# Nanobody substitutions against a Zn-ribbon OB-fold protein

## Starting design

The target was a Zn-ribbon domain-containing OB-fold protein from Halomicroarcula marina, or possibly one domain of it.

Target: MSPDQDQRRGHDAFLDAVDADDAFYVECSNGHGSLPPRRACPHCGDQQLAERSLPETGRVQAHTVVHVPTEEFAGRAPYVTAIADFGPVTLTGLVVDSRAEDVENGMTVAVDTDETPEGDTSALVFVPR

Starting nanobody: QVQLQESGGGLVQAGGSLRVSCAASGRHFSFYVMAWFRQAPGKEREFLAAMDGQRNTEYGDSVRGRFTISRDYAKNSVDLQLDGLRPEDTAVYYCAASFSGGLEPDPEEYDYWGQGTQVTVSS

Here is the predicted structure of the unmutated complex.
């Protein structure tokens, strides 16, 4: 049996799990949490990795208003990028469903995904809670 | 492909209130501008309100202060609260959506349309 073949890997696997309401992170045997799920812990190289449920909410640590958007979000500027602390891991994503001036550090958010109108990519988003 | 379905229309007395709702298919509506229009017989479609994914809003002059647009991210829906209704508000109310652009009053800027819901205000 090859249990390694059943493990989810890469950023897209994480986004698929978020979309399925099954968000996770990986924890190595030394207790380091990480994302995206890779073959080895980026902190210590341990290859004994287990999936753990991502906490349902996190807190915005830092945010930035972006005035010059990426191609995917042309016409949506200004928008907000944020770093959010979910405990074992810190994530980067876009804050949606909030005015840019209402986004504050310490704000409680949940993860979700959104896709471009072209339908060929997904983005990690943070929804205020 | 986004599909929009309005609900909540009906008959109401002048001075009354009504809430119309627009449910969107798909999960990823947070980047779309959602708008409400209405059309009375023999008239062009009239812009009522729009909201973008950052919750910025714009209102048509004839309804400013009486109508309120809101959205519910969890339900993937956009509502229009109609207060202080008058007989001249009688129309079919349409939900529309666009990915590109701002809070546009021009119906030609919107790519997706619902079927409409009838609101009738009696004297």
């Amino acid at each position: 049996m090859s249990p390694d073949q059943d493990q989810r890997r890469g950023h897209d696997a994480f986004l698929d799990a978020v979309d399925a309401d099954d968000a996770f992170y990986v924890e190595c045997s030394n207790g380091h949490g990480s994302l995206p799920p890779r073959r080895a812990c980026p902190h210590c190289g341990d290859q004994q990795l287990a999936e753990r449920s991502l906490p349902e909410t996190g807190r915005v640590q830092a945010h930035t208003v972006v005035h010059v958007p990426t191609e995917e979000f042309a016409g949506r500027a200004p928008y907000v990028t944020a770093i959010a602390d979910f405990g074992p891991v810190t994530l980067t994503g876009l804050v949606v469903d909030s005015r840019a001036e209402d986004v504050e550090n310490g704000m409680t958010v949940a993860v979700d995904t959104d896709e471009t109108p072209e339908g060929d990519t997904s983005a990690l988003v943070f929804v205020p809670r | 492909q986004v599909q929009l379905q309005e609900s909540g229309g009906g008959l109401v007395q002048a001075g009354g209130s009504l809430r119309v709702s627009c449910a969107a298919s798909g999960r990823h509506f947070s980047f779309y501008v959602m708008a409400w229009f209405r059309q009375a017989p023999g008239k062009e479609r009239e812009f009522l309100a729009a909201m973008d994914g950052q919750r910025n809003t714009e209102y048509g002059d004839s309804v400013r202060g009486r109508f309120t647009i809101s959205r519910d991210y969890a339900k993937n829906s956009v509502d229009l609260q109609l207060d202080g209704l008058r007989p001249e508000d009688t129309a079919v109310y349409y939900c529309a959506a666009s990915f590109s652009g701002g809070l546009e009053p021009d119906p030609e800027e919107y790519d997706y349309w619902g079927q409409g819901t009838q609101v009738t205000v009696s004297s």

All structures and outcomes here were computed, and none was measured. Numbering runs sequentially along each chain, without an antibody scheme.

The nanobody's CDR1 lay against the target's Asp114 and hydrophobic Phe73, Leu94 and Val96. CDR2 hydrogen-bonded along the target backbone from Val95 to Arg99, and CDR3 reached the target's Pro117. The binder's framework Tyr73 hydrogen-bonded to the target's Asp112.

Each design was built on the baseline, the best so far, and its substitutions were kept only if it did better. Substituted residues belong to the binder and their contact partners to the target.

## Design 1: F29N, V33P, G101L

Phe29 in CDR1 grazed Asp114, Val33 had no lasting contact, and Gly101 in CDR3 brushed Gly75 and Arg76. The design was a poorer predicted binder and could not be placed reliably. Such light contacts did not explain this, though loop shape may have changed.

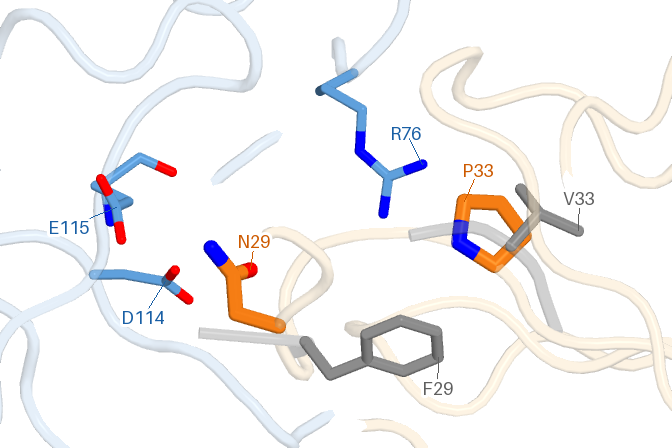
F29N and V33P overlaid on the earlier pose near Arg76, Asp114 and Glu115, with old side chains gray, new ones orange and target residues blue. Each close-up shows one of several predicted models, with close polar atoms joined by dashes; a bond that most other predictions lack is treated as absent in the text.

## Design 2: R27N

Arg27 in CDR1 had no steady partner. With asparagine there, the model found binding less likely and the pose uncertain. No lost contact accounted for it, but positive charge may suit this acidic surface.

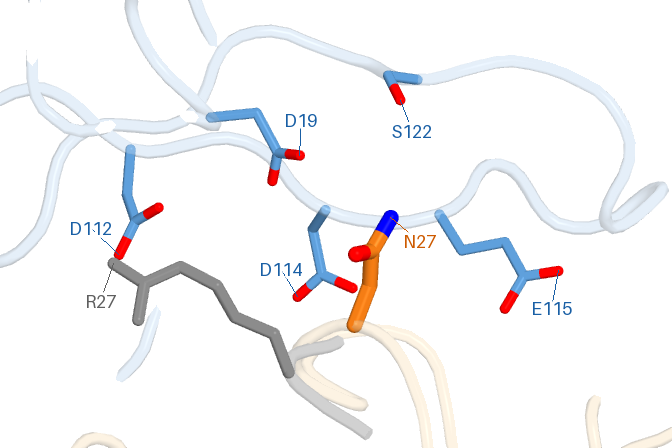
R27N with the target's Asp112, Asp114 and Glu115.

## Design 3: F31I, Q54R, F99D

Phe31 packed against Phe73, Leu94 and Asp114, Gln54 hydrogen-bonded to the backbone of Val95 and Arg99, and Phe99 rested on Pro117. The substitutions were expected to reduce affinity, and no dependable pose emerged. All three CDRs had changed, so no single cause could be assigned.

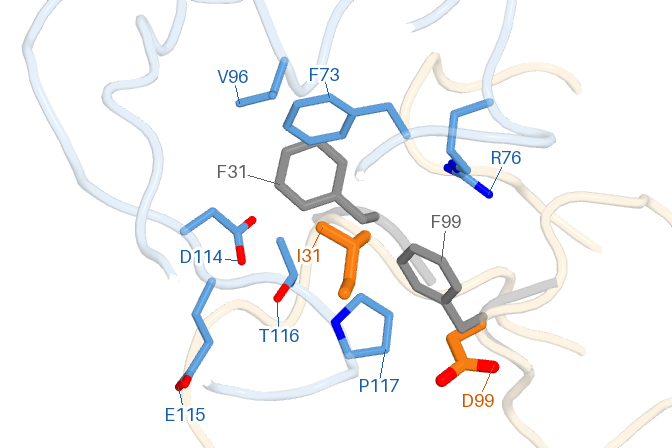
F31I and F99D overlaid on the earlier pose near the target's Phe73, Asp114 and Pro117.

## Design 4: F31K, Q54N, R55A

Phe31 and Gln54 changed again, along with Arg55, which formed a salt bridge with Asp97. This combination was predicted to destabilize the complex, and its placement was unclear. Plausibly, lysine suited the hydrophobic patch badly, asparagine fell short, or the salt bridge was missed.

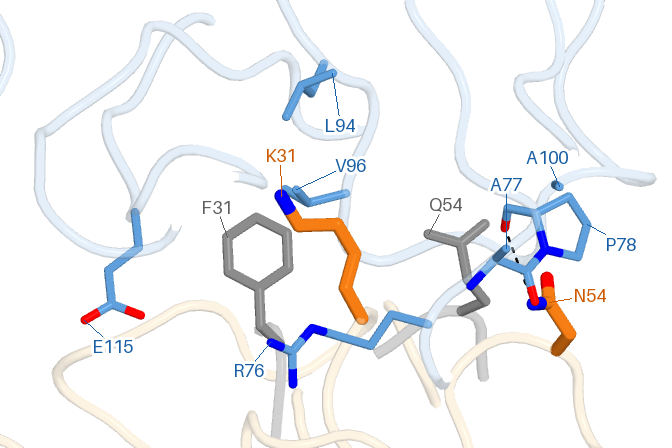
F31K and Q54N with the target's Arg76, Leu94 and Val96.

## Design 5: H28Y, F31W, Y32Q

Within CDR1, His28 and Phe31 leaned on Asp114, while Tyr32 skimmed Arg76. The result was a poorer predicted binder with an unresolved pose. The larger rings may have crowded the loop.

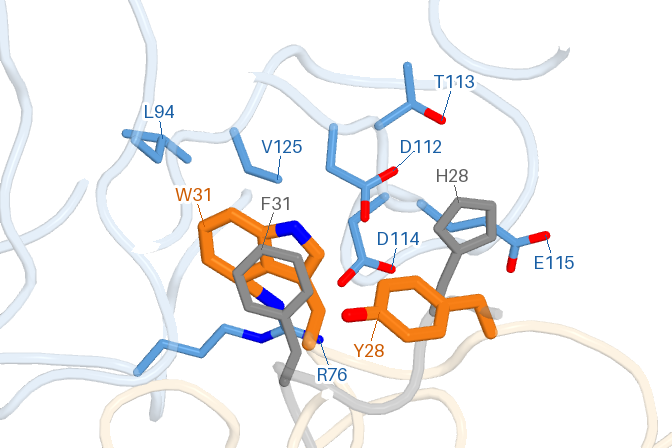
H28Y and F31W with the target's Leu94, Asp112 and Asp114.

## Design 6: S30R, F31L, R55K

Ser30 hydrogen-bonded to Asp114, Phe31 met the hydrophobic patch, and Arg55 paired with Asp97. By the model, this design was less likely to bind, and its position was doubtful. Leucine and lysine retained greasiness and charge, so shape may have mattered, including arginine's bulk at position 30.

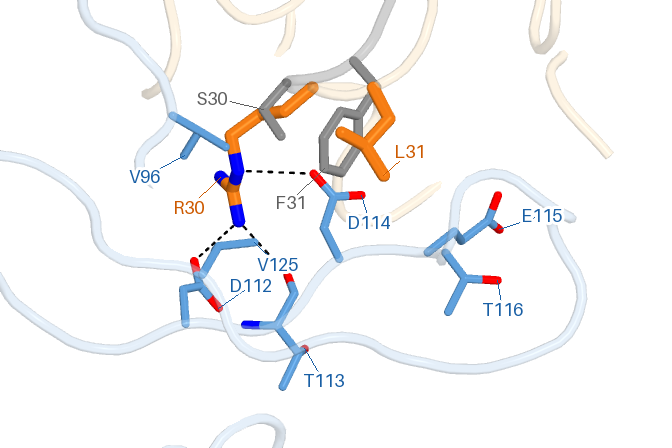
S30R and F31L with the target's Val96, Asp114 and Val125.

## Design 7: R27D, F31Y, F99I

Arg27 had no regular partner, whereas Phe31 packed on Phe73 and Leu94, and Phe99 on Pro117. Expected affinity fell, and no trustworthy pose was found. Aspartate near an acidic surface or a hydroxyl among hydrophobic residues could have contributed.

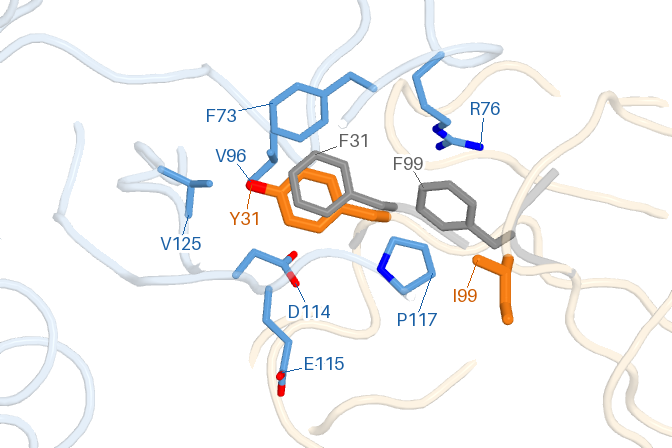
F31Y and F99I overlaid on the earlier pose near the target's Phe73, Val96 and Pro117.

## Design 8: R55H

Arg55 in CDR2 lay against Asp97 and paired with its carboxylate. Histidine alone made a poorer predicted binder, with no settled placement. Shorter and mostly uncharged, it probably could not replace arginine's salt bridge.

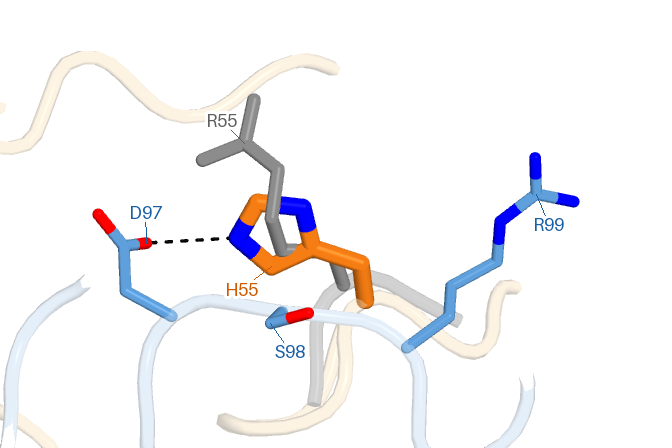
R55H with the target's Asp97, Ser98 and Arg99.

## Design 9: F99R

Phe99 in CDR3 packed only on Pro117. Arginine was expected to enhance affinity greatly, and this design became the baseline.

The new Arg99 packed on Gly119 and hydrogen-bonded to Arg76 through its own backbone and to the backbone of Glu118. The binder's Gln54 also gained a bond to Pro78's backbone. A long, positive hydrogen-bond donor apparently suited this acidic loop better than an aromatic ring.

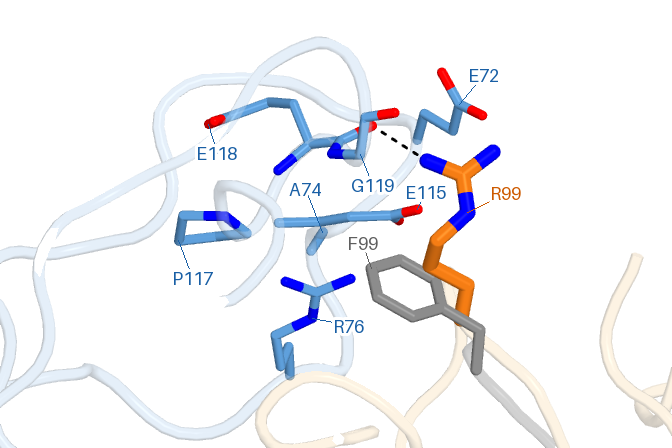
F99R with the target's Arg76, Glu115, Glu118 and Gly119.

## Design 10: S30V, F31W, R99K

Ser30 hydrogen-bonded to Asp114, Phe31 now spanned Leu94, Val96 and Glu115 to Pro117, and Arg99 held Glu118 and Gly119. The design was far less likely to bind, by the model.

Val30 kept only a backbone bond to Asp114, Trp31 packed broadly, and Lys99 retained just the Arg76 bond. Charge alone may not substitute for arginine's reach, although lysine was not tested separately.

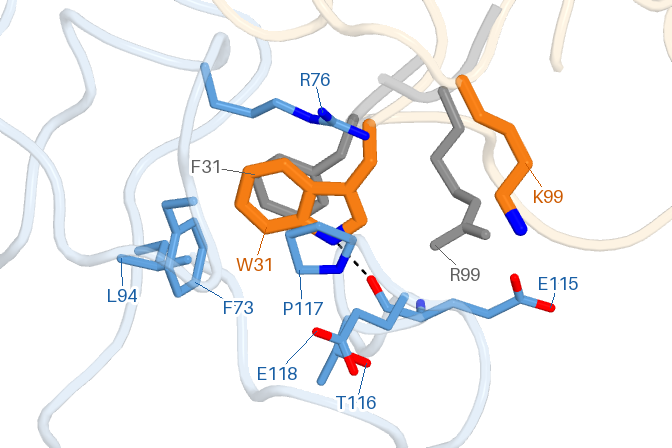
F31W and R99K with the target's Phe73, Arg76 and Glu118.

## Design 11: H28N

His28 in CDR1 now hydrogen-bonded to Asp112. Asparagine was predicted to destabilize the complex severely.

Asn28 kept that bond and added one to Thr113's backbone. Elsewhere, the binder's Gln54 traded its bond to Pro78 for one to Val95, and its Tyr73 stopped packing on Asp112. These shifts did not clearly explain so large a loss.

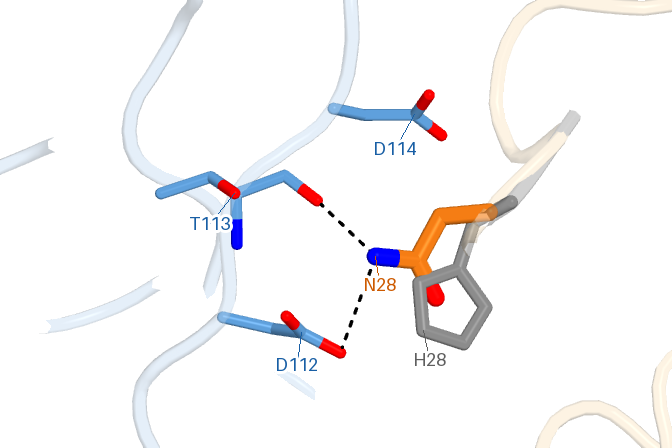
H28N with the target's Asp112, Thr113 and Asp114.

## Design 12: S30P, S98T, S100R

Ser30 touched Val96 and bonded to Asp114. In CDR3, Ser98 had no steady contact and Ser100 packed on Phe73. This was a better predicted binder and became the baseline.

Pro30 gave up the hydrogen bonds but packed on Val96, Asp114 and Val125. Thr98 grazed Arg76, Arg100 lay against Glu118, and the binder's Arg27 gained a salt bridge with Asp114. Proline may have stiffened CDR1 while arginine complemented the acidic loop, but no substitution could be credited individually.

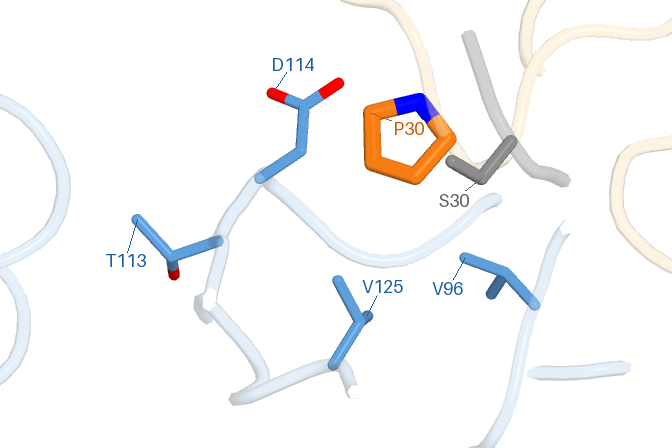
S30P with the target's Val96, Asp114 and Val125.

## Design 13: R99D, R100L, G102S

In CDR3, Arg99 now formed a salt bridge with Glu115, Arg100 met Glu118, and Gly102 brushed Gly75 and Arg76. Expected affinity dropped sharply, and the pose became unreliable. Removing both arginines and adding an acid probably set CDR3 against the glutamates.

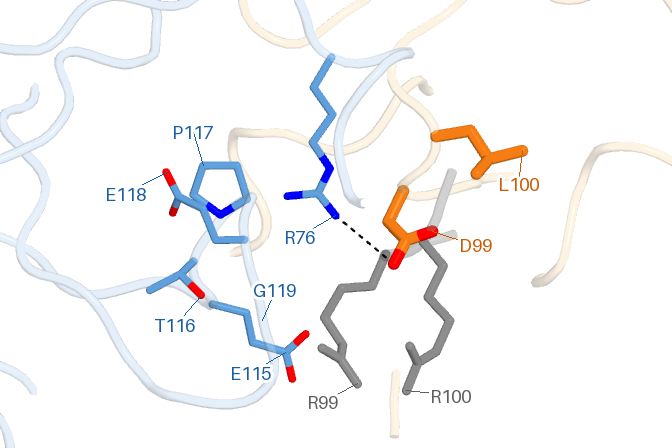
R99D and R100L with the target's Glu115, Pro117 and Glu118.

## Design 14: R27S, F31V, T98A

Arg27 paired with Asp114, Phe31 packed widely on residues including Phe73, Pro117, Ala123 and Val125, and Thr98 grazed Arg76. Together the substitutions made a much poorer predicted binder.

Ser27 only skimmed Glu115, Val31 reached just Arg76 and Asp114, and Ala98 had no lasting contact. The lost salt bridge and reduced packing were likely causes, and the binder's Gln54 also lost contacts.

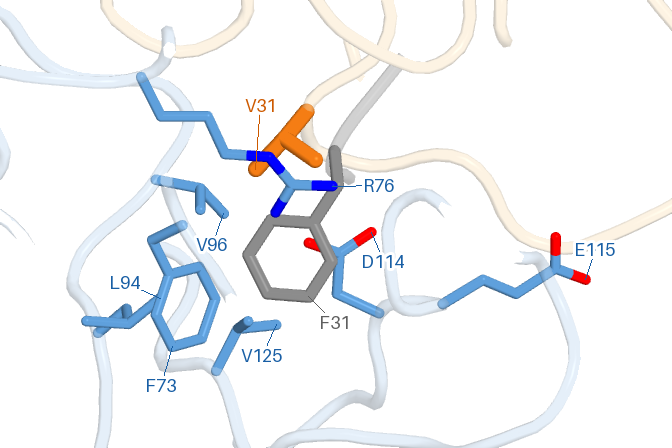
F31V with the target's Phe73, Arg76, Asp114 and Val125.

## Design 15: G53R, Q54R, R99S

Gly53 in CDR2 shared a backbone bond with Asp97, Gln54 bonded to the backbone of Val80, Val95 and Ser98, and Arg99 paired with Glu115. The model judged binding far less likely and offered no firm placement. Bulky arginines may have disrupted the close backbone pairing, while serine could not form the salt bridge.

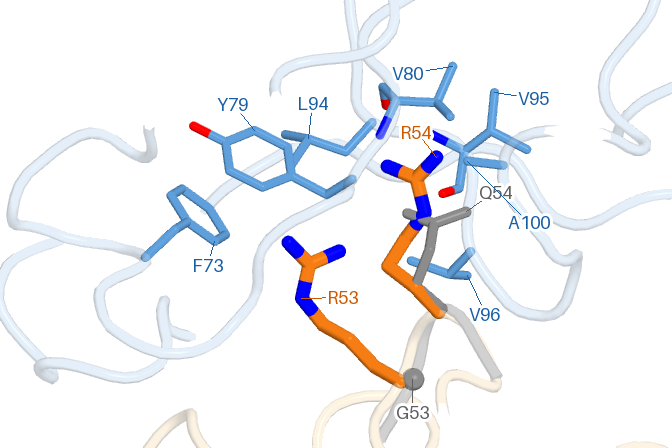
G53R and Q54R overlaid on the earlier pose near the target's Tyr79, Val80 and Val95.

## Design 16: R55N

Arg55 held Asp97 by a salt bridge and a hydrogen bond to its backbone. This substitution was predicted to destabilize the complex greatly.

Asn55 merely packed on Ser98 and Arg99, and the binder's Tyr73 lost its bond to Asp112. As with histidine, losing the charged link to Asp97 was the probable cause.

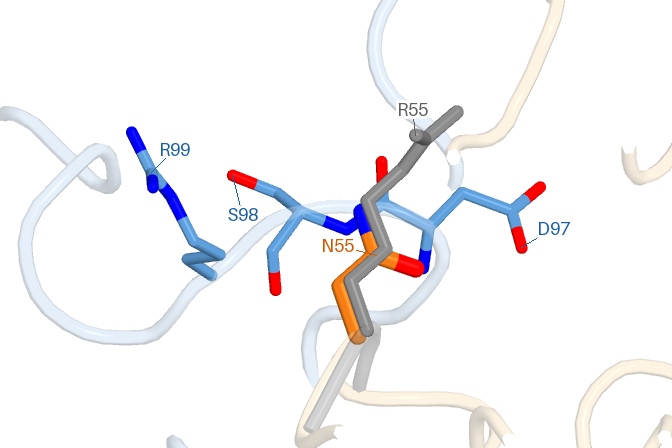
R55N with the target's Asp97, Ser98 and Arg99.

## Design 17: V33W, R100Y, G102I

Val33 and Gly102 lay lightly against Arg76, and Arg100 packed on Glu118. The substitutions were expected to reduce affinity substantially.

None of the new residues made steady contact, and the binder's Phe31 lost Phe73, Thr116 and Pro117 while gaining Leu94. The added bulk may have displaced the loops.

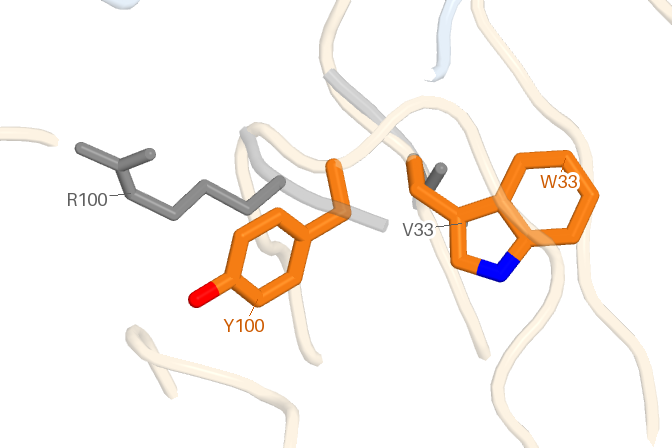
V33W and R100Y with the old binder overlaid on the new pose, and no target residue near enough to draw.

## Final design

Design 12 was the best overall, carrying S30P, S98T, F99R and S100R. It was a far better predicted binder than the start, with a confidently modelled interface.

Final nanobody: QVQLQESGGGLVQAGGSLRVSCAASGRHFPFYVMAWFRQAPGKEREFLAAMDGQRNTEYGDSVRGRFTISRDYAKNSVDLQLDGLRPEDTAVYYCAATRRGGLEPDPEEYDYWGQGTQVTVSS

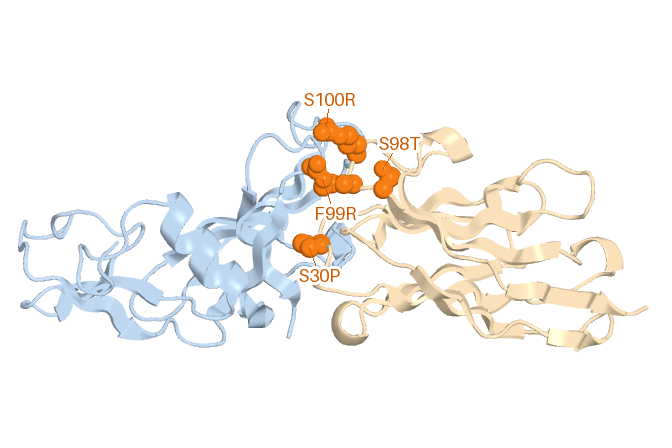
The final complex, with the target pale blue, the binder pale orange and side chains that differ from the start as orange spheres.

## What the target wants

The predictions favored binder arginines facing target acids: Arg99 at Glu115, Arg55 at Asp97 and Arg27 at Asp114, each supported by a single substitution. Arg100 beside Glu118 fitted the pattern but was never isolated.

In CDR1 they favored His28 by the target's Asp112, with Pro30 and Phe31 covering the hydrophobic surface around Val96, Val125 and Phe73. Every replacement of Phe31 fared worse, though always alongside other changes. In CDR2, small Gly53 and polar Gln54 followed the target backbone, while the untested framework Tyr73 bonded to the target's Asp112.

The predictions argued against removing those arginines, placing acids at binder positions 27 or 99, or swapping His28 for asparagine. More tentatively, they disfavored bulk at binder positions 33, 53, 54, 101 and 102.